# Changing a minibinder against molybdopterin-guanine dinucleotide biosynthesis protein B

The target was molybdopterin-guanine dinucleotide biosynthesis protein B from Syntrophomonadaceae.

Target sequence: MVPVIAFVGKHNSGKTTLLTKVIKELNNRGIEVGVIKHAHQNVEIPDANDSEKLFNAGAAVVYTDSPDIQIIYARAKSEPVDEIIKKIAPTVDLIILEGYKTEPYPKIEVLRQEISQEPLPIDNVIARVLDFELKTESQVPEFNFDEVTRISQFITDYIIGYKNNLGRL

Starting binder sequence: MSEKIKEFSVKEGDRTLNFRVDGNKLYQFMAGFWVLLLDLSSKGIKIRDLTEEEFKELAKKFNIPLSPEIIKEILK

Predicted complex (target, then binder):
């Protein structure tokens, strides 16, 4: 089992920009990260390179195999996120969900003042990243968007606590 | 009615793990904060009303790493 944390927030709240910085910091600490992004609409694949053209022509699977990177295109039905987690868990130290706010995993909620000042009505928020002060006092840690090291440390300590609990299973 | 908050520690090797149960919510102290591990508020289920087997099934389903010893302490 590996720890799973979801980053959630309204559209354009800066989740992806924040996650890019956090993943880079976690990688610098030697933490391998898997990411699962929830897309509410069907994804569209460009038709710009050979692999994309082969997939768009109807191939069920395209493997693009290079020395250090593999890209896999697959036609498949949507799965429950816990099944996707099982598939990638053996290869990583942490799984980050971008979205999946209704799933039971612990959540870091991302808020921008210009988008919305109201927390989402969701369960299991363990921290928030925001650029303003909430009107209601929060019972979870709060970070600014520029505090990437502190956010990454919070996640690192969560991973350590998770692994310590597993040592008794 | 409000239930009493239960806080307890479990030793794991040289470490002490600190837990808090507050009605529908289970926390562990880590990273300098009480981190929420499980929240059953939306279902109206209190943590301490679970059987040991129900709790184990929930922990497995929701990827919560709780040993049998910790589950027993929570439900005591």
């Amino acid at each position: 089992m590996v720890p799973v944390i979801a980053f959630v927030g309204k559209h354009n709240s800066g989740k992806t920009t924040l996650l890019t910085k956090v993943i880079k910091e976690l990688n610098n600490r030697g933490i391998e990260v898997g990411v699962i992004k929830h897309a509410h609409q069907n994804v569209e694949i460009p038709d710009a390179n050979d692999s994309e053209k082969l997939f768009n022509a109807g191939a069920a699977v395209v493997y693009t195999d290079s020395p250090d990177i593999q890209i896999i295109y697959a036609r498949a039905k949507s799965e429950p996120v816990d099944e996707i987690i099982k598939k990638i868990a053996p290869t990583v130290d942490l799984i980050i969900l971008e979205g999946y706010k209704t799933e039971p995993y612990p959540k870091i909620e991302v808020l921008r003042q210009e988008i919305s000042q109201e927390p989402l009505p969701i369960d299991n928020v363990i921290a928030r990243v925001l650029d303003f002060e909430l009107k209601t006092e929060s019972q979870v840690p709060e970070f600014n968007f520029d505090e990437v090291t502190r956010i990454s440390q919070f996640i690192t300590d969560y991973i350590i606590g998770y692994k310590n609990n597993l040592g008794r299973l | 009615m409000s239930e009493k908050i239960k806080e307890f520690s479990v030793k794991e090797g040289d470490r002490t793990l600190n837990f808090r149960v507050d009605g529908n919510k289970l926390y562990q102290f880590m990273a300098g904060f009480w981190v929420l591990l499980l929240d059953l508020s939306s279902k109206g289920i209190k943590i301490r009303d679970l059987t040991e087997e129900e709790f184990k099934e929930l922990a497995k389903k929701f990827n919560i790493p709780l040993s049998p010893e910790i589950i027993k302490e929570i439900l005591k």

Every structure and outcome described here was computed, and none was measured.

## 1. Positions 11 and 12

The first candidate changed the binder's first strand, with K to Q at position 11 and E to I at position 12. E12 had rested against target R168, which K11 only grazed.

Per the model, binding moved neither up nor down, so the starting design remained the incumbent. Neither new residue kept a steady target contact, suggesting that the old contacts with R168 contributed little.

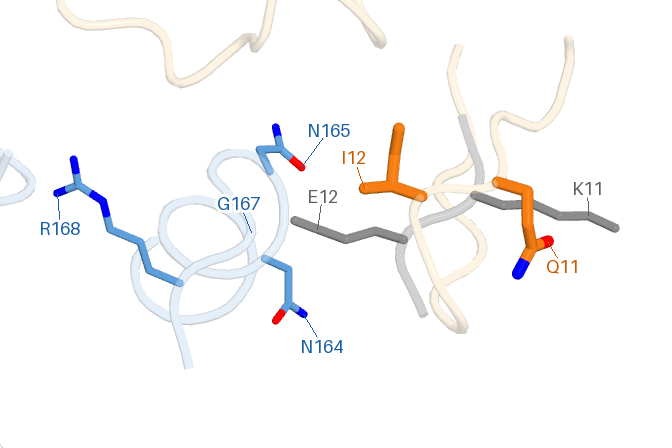
E to I at position 12 and K to Q at position 11, with old side chains gray, new ones orange, and target N164, N165, G167 and R168 blue. Each close-up shows one of several predicted models, with close polar atoms joined by dashes; some don't hold up in repeat predictions, and the text doesn't count them.

## 2. Positions 12 and 31

This candidate combined E to K at position 12 with A to G at position 31. E12 had touched target R168, while A31, in a loop, lay against target F154 and D157.

The variant was predicted to perform far better than the incumbent and replaced it. K12 met target N165 and G167, G31 only brushed D157, and binder I70 gained contact with N165. Lysine may have fitted the target's tail better, or glycine may have eased the loop, but this candidate could not separate the two.

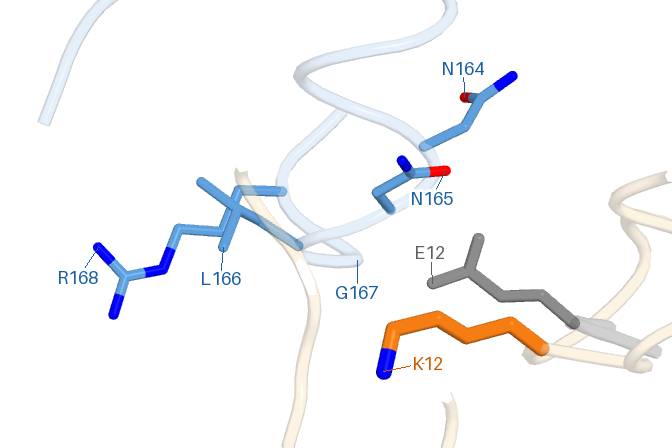
E to K at position 12, beside target N164 through R168.

## 3. Position 65

P to T at position 65 altered a binder loop residue nestled against target Y162, N165 and L166.

The change was a large predicted loss for binding and was discarded. The model could not place the binder reliably. Proline's ring probably supplied both a nonpolar surface and a backbone restraint that threonine lacked.

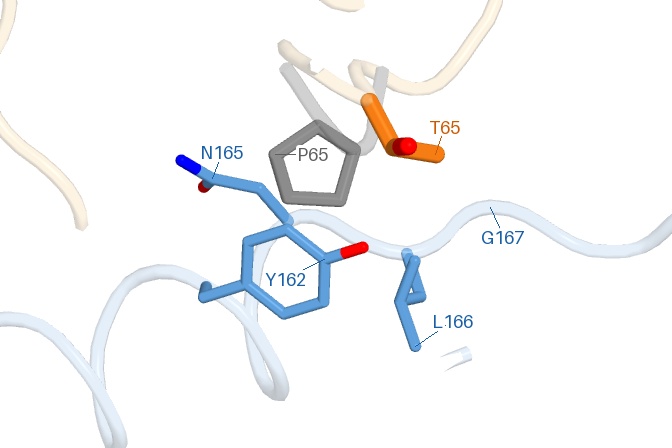
P to T at position 65, with target Y162, N165, L166 and G167.

## 4. Position 15

In the binder's second strand, R to V at position 15 replaced a residue that lay against target N164 and hydrogen-bonded to it.

Predicted binding was improved, and this candidate became the incumbent. V15 still touched N164 without the hydrogen bond, while binder K12 stopped packing against target N165. Valine's preference for strands, or the removal of a flexible charged side chain, may have outweighed those losses.

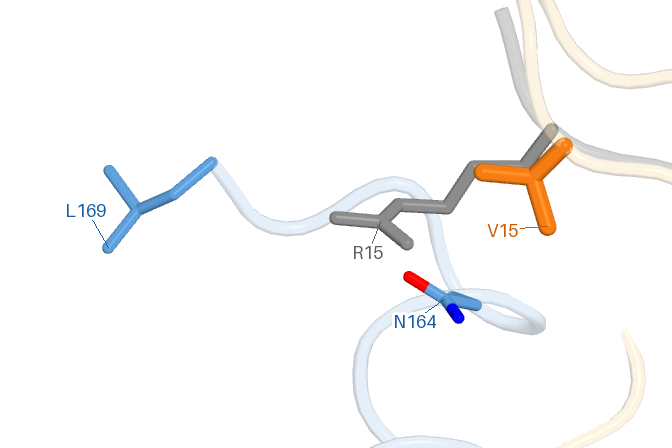
R to V at position 15, near target N164 and L169.

## 5. Position 30

M to V at position 30 shortened a side chain in the binder's third strand that reached Y158 and G161 on a target helix.

With the incumbent as the baseline, the change sharply lowered predicted affinity and was dropped. V30 touched target D157 and G161 but missed Y158. Despite new contacts elsewhere, binder P65 lost its backbone hydrogen bond to target N165, and binder I70 lost contact with that residue. Methionine's length was probably needed to fill the space beside the target's glycine.

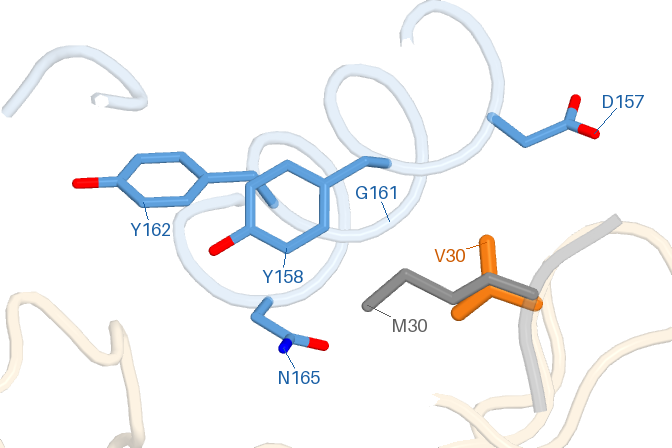
M to V at position 30, facing target D157, Y158 and G161.

## 6. Position 31

G to A at position 31 restored the binder's original loop residue where glycine had scarcely touched target D157.

Modelled binding moved steeply downward, so glycine stayed. Alanine made fuller contact with D157, a reminder that more contact need not help. This isolated reversal showed that G31 mattered, perhaps because glycine permits backbone angles that strain other residues.

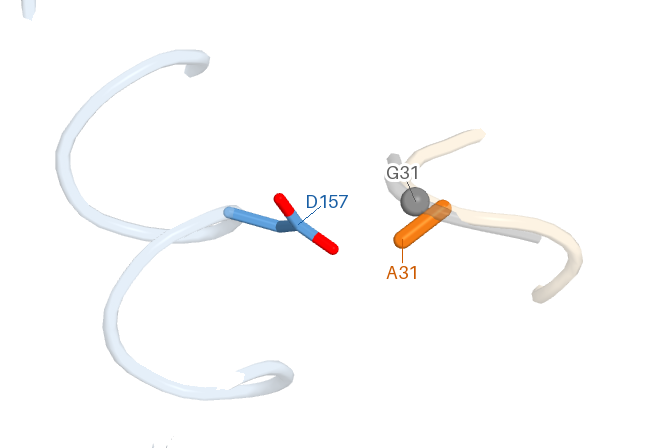
G to A at position 31, next to target D157.

## 7. Positions 39 and 70

D to E at position 39, in the binder's fourth strand, came with I to H at position 70, in its second helix. D39 had grazed target N124, and I70 had leaned on target N165.

The candidate performed far worse than the incumbent in the prediction and was set aside. E39 formed a backbone hydrogen bond to N124 but sat near the similarly negative target D123, while H70 still touched N165. Polar histidine may have been a poor substitute for isoleucine, though neither change was tested alone.

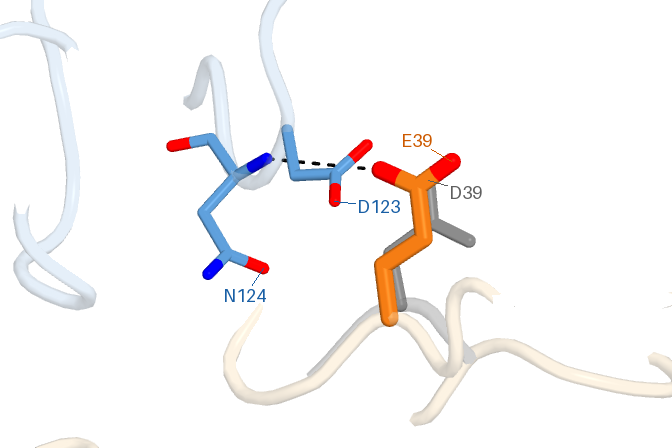
D to E at position 39, with target D123 and N124.

## 8. Position 66

L to K at position 66 put a charge in a binder loop where leucine had only skimmed target L166.

This was a heavy loss for computed binding, and leucine was retained. No dependable bound arrangement emerged. Leucine's faint target contact did not explain the result, so it may have been supporting the binder's own structure.

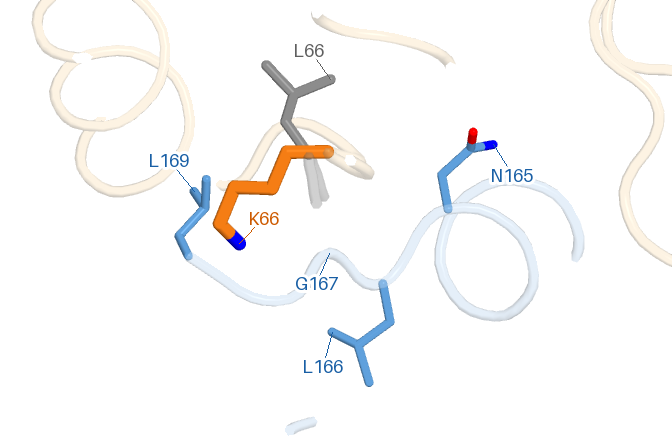
L to K at position 66, near target N165, L166, G167 and L169.

## 9. Position 17

L to M at position 17 changed a residue of the binder's second strand that lay against target N164 and N165.

Predicted binding was essentially unchanged, and the incumbent stayed. M17 kept both contacts, while others came and went elsewhere. The site apparently accepted either of these similarly sized nonpolar side chains.

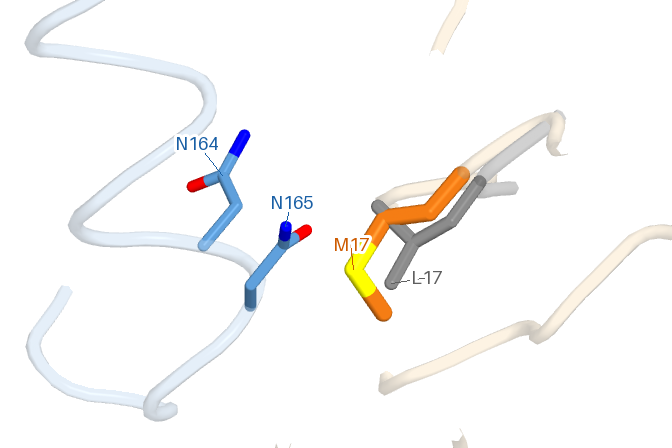
L to M at position 17, beside target N164 and N165.

## 10. Positions 30 and 33

This candidate paired M to Y at position 30 with F to A at position 33. M30 had touched target Y158 and G161, and F33, in the binder's fourth strand, had covered target P141, F143 and F154.

The pair greatly lowered expected affinity and was rejected. The binder's placement became uncertain. Tyrosine may have crowded the target helix, alanine may have left a nonpolar patch uncovered, or both.

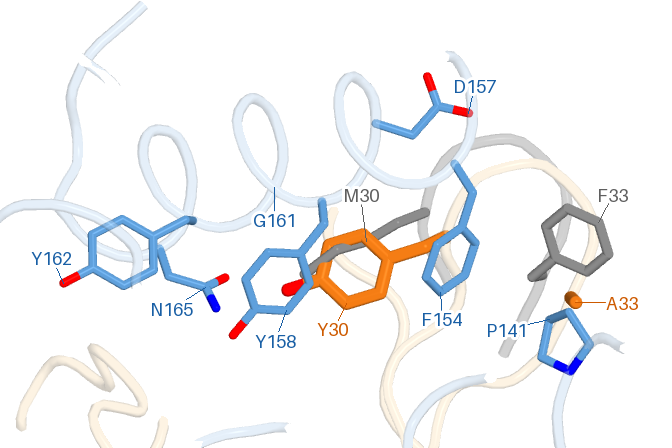
M to Y at position 30 and F to A at position 33, with target P141, F154, Y158 and G161.

## 11. Positions 15 and 70

V to R at position 15 accompanied I to V at position 70. Binder V15 had contacted target N164, and I70 had contacted target N165.

Per the model, binding moved downward, and neither change was kept. R15 touched N164 without recovering its earlier hydrogen bond, V70 had no steady target contact, and binder P65 lost its backbone bond to N165. The result fitted the earlier preference for valine at position 15, although shortening I70 may also have contributed.

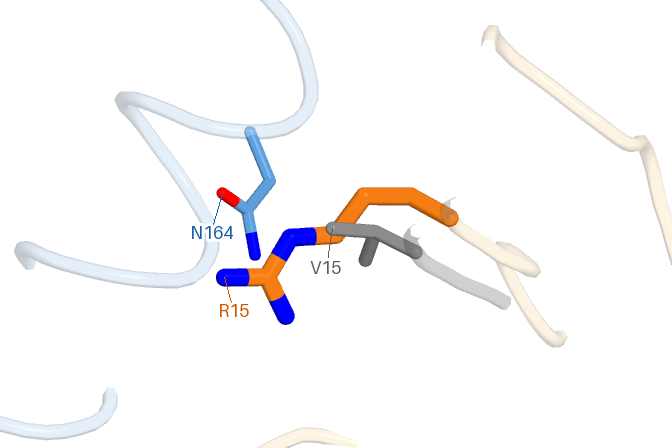
V to R at position 15, next to target N164.

## 12. Positions 33 and 62

F to Y at position 33 and F to Y at position 62 each added a hydroxyl to a binder ring. F33 had lain against target P141, F143 and F154, and F62, in the first helix, against target P104.

The variant was predicted to perform better than the incumbent and took its place. Both rings kept their contacts. Y33 added a hydrogen bond to target R150, Y62 reached target N124, and binder D39 gained a backbone bond to N124. Tyrosine plausibly suited nonpolar patches with polar edges, though each change's share was unknown.

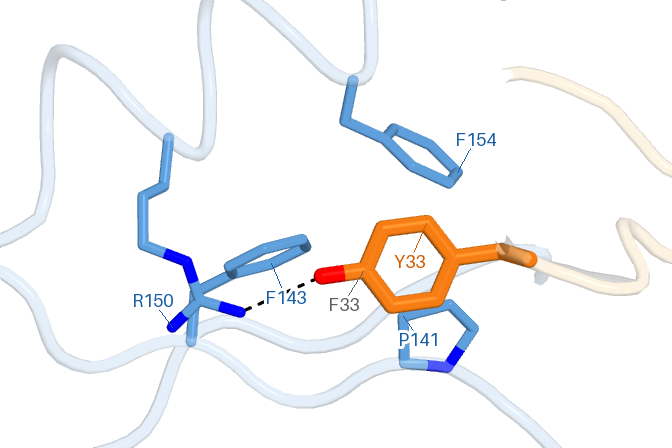
F to Y at position 33, among target P141, F143, R150 and F154.

## 13. Positions 12 and 36

Next came K to L at position 12 and L to S at position 36. K12 had hydrogen-bonded to the backbone of target N165, while L36, in the binder's fourth strand, lightly touched target N124, V125 and I126.

Together they were a predicted loss for binding and were dropped. L12 only grazed target N164, S36 kept the light contacts, and binder D39 lost its backbone bond to N124. Leucine's side chain cannot donate a hydrogen bond, and serine may have loosened the strand, so either could have been responsible.

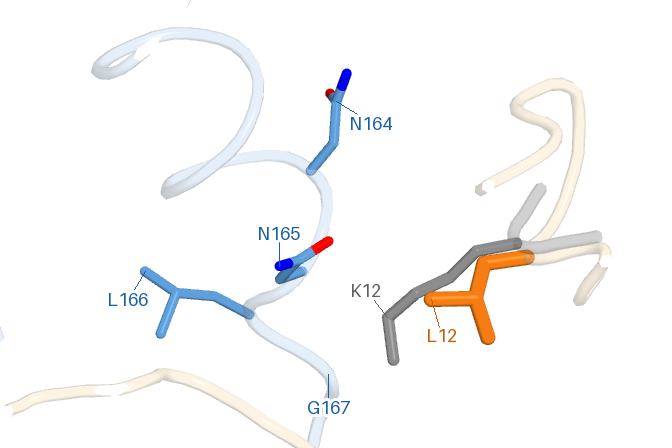
K to L at position 12, beside target N164 through G167.

## 14. Position 61

K to R at position 61 changed a residue in the binder's first helix that rested on target P104.

Modelled binding was about the same, so lysine stayed. Arginine made the same contact, suggesting that either long, positive side chain served there.

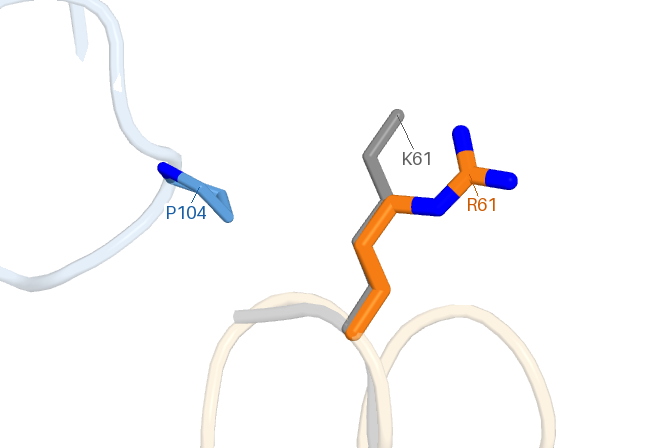
K to R at position 61, against target P104.

## 15. Positions 36 and 39

L to Q at position 36 was combined with D to A at position 39. L36 had brushed target N124, V125 and I126, and D39 had bonded through its backbone to N124.

Relative to the incumbent, the pair lowered predicted affinity and was not kept. Q36 retained the faint contacts, but A39 had no steady partner. Binder S42 lost its hydrogen bond to target D123, while the bond from binder P65 and the contact from I70 to target N165 also disappeared. Altering this strand may have shifted how the binder sat.

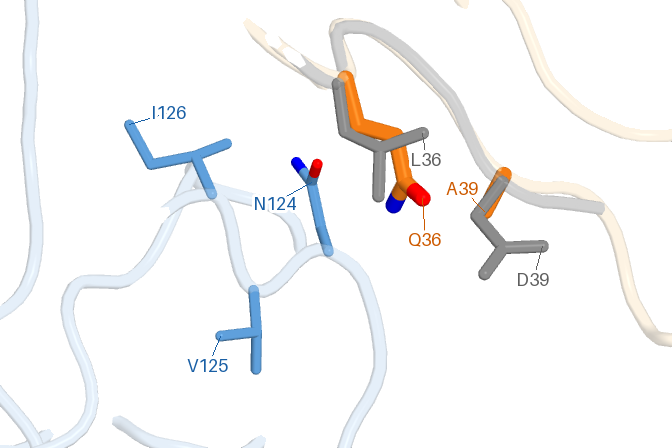
L to Q at position 36 and D to A at position 39, along target N124, V125 and I126.

## 16. Positions 39 and 42

D to E at position 39 returned, now with S to E at position 42. D39 had made its backbone bond to target N124, and S42, in a binder loop, had hydrogen-bonded to target D123.

Computed binding moved neither up nor down, leaving the incumbent in place. E39 kept its bond and added one to the backbone of N124, despite lying near negative D123. E42 had no steady contact, and the links from binder P65 and I70 to target N165 were lost. Gains and losses may have cancelled. This tolerance of E39 hinted that histidine had been the costlier change in candidate 7.

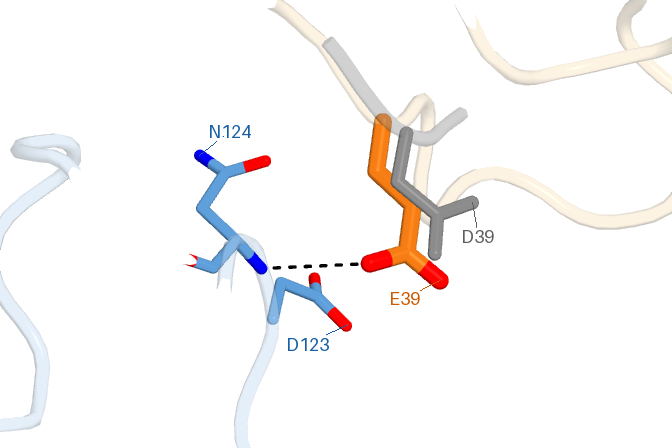
D to E at position 39, near target D123 and N124.

## 17. Position 38

L to Q at position 38 introduced a polar side chain into the binder's fourth strand, where leucine had hardly touched target N124.

The variant was predicted to perform far worse than the incumbent and was discarded. The model found no convincing placement for it. So slight a target contact could not explain this, and leucine may instead have stabilized the binder's core.

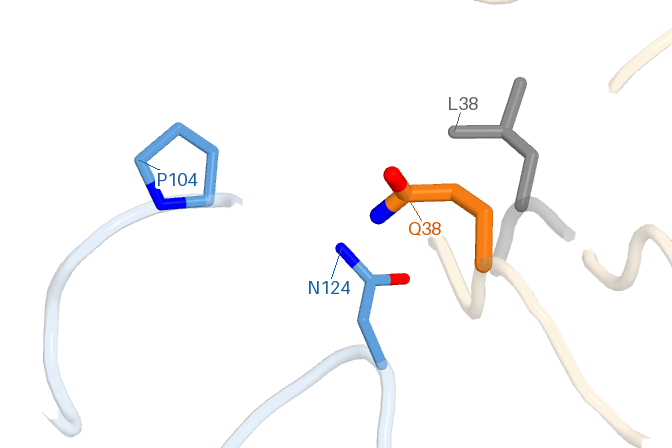
L to Q at position 38, laid onto the incumbent's pose, with target P104 and N124.

## 18. Position 67

S to A at position 67 removed a hydroxyl from a binder loop residue that grazed target N165 and L166.

The change was a predicted gain for binding and was kept. A67 formed a backbone-to-backbone hydrogen bond with N165, while binder P65 lost its bond there. Binder K12 switched from the backbone of N165 to those of target N164 and L166, binder V10 met target L169, and binder V15 left N164. Alanine probably acted by reshaping the loop and letting the target's tail settle differently.

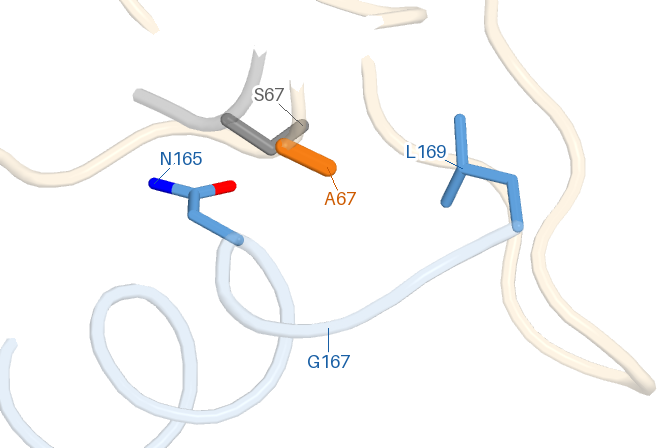
S to A at position 67, with target N165, G167 and L169.

## The final design

Candidate 18 was the best overall, with a confidently modelled interface and far better predicted binding than the start. It carried E to K at position 12, R to V at position 15, A to G at position 31, F to Y at positions 33 and 62, and S to A at position 67.

Final binder sequence: MSEKIKEFSVKKGDVTLNFRVDGNKLYQFMGGYWVLLLDLSSKGIKIRDLTEEEFKELAKKYNIPLAPEIIKEILK

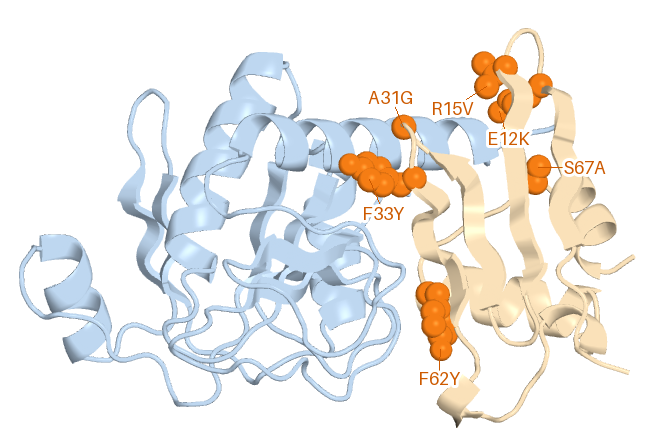
The final complex, with the target pale blue, the binder pale orange, and side chains that differ from the start as orange spheres.

## What this target wants from a binder

The predictions favored nonpolar cover over target F154, Y158 and G161, supplied by binder M30, Y33 and V35, with glycine at position 31. Along the target's tail, from Y162 to L169, they favored proline at binder position 65, alanine at 67 and valine over arginine at 15, with leucine or methionine at 17. Lysine at 12, isoleucine at 70 and the tyrosines at 33 and 62 were supported only by paired changes. Binder Q28 and N63 supplied hydrogen bonds but, like V35, were never varied.

The predictions argued against shortening binder M30 to valine, adding a side chain at G31, or trading P65 for threonine. They also favored keeping polar or charged residues out of binder positions 38 and 66, where leucine mattered despite making little contact with the target when tested.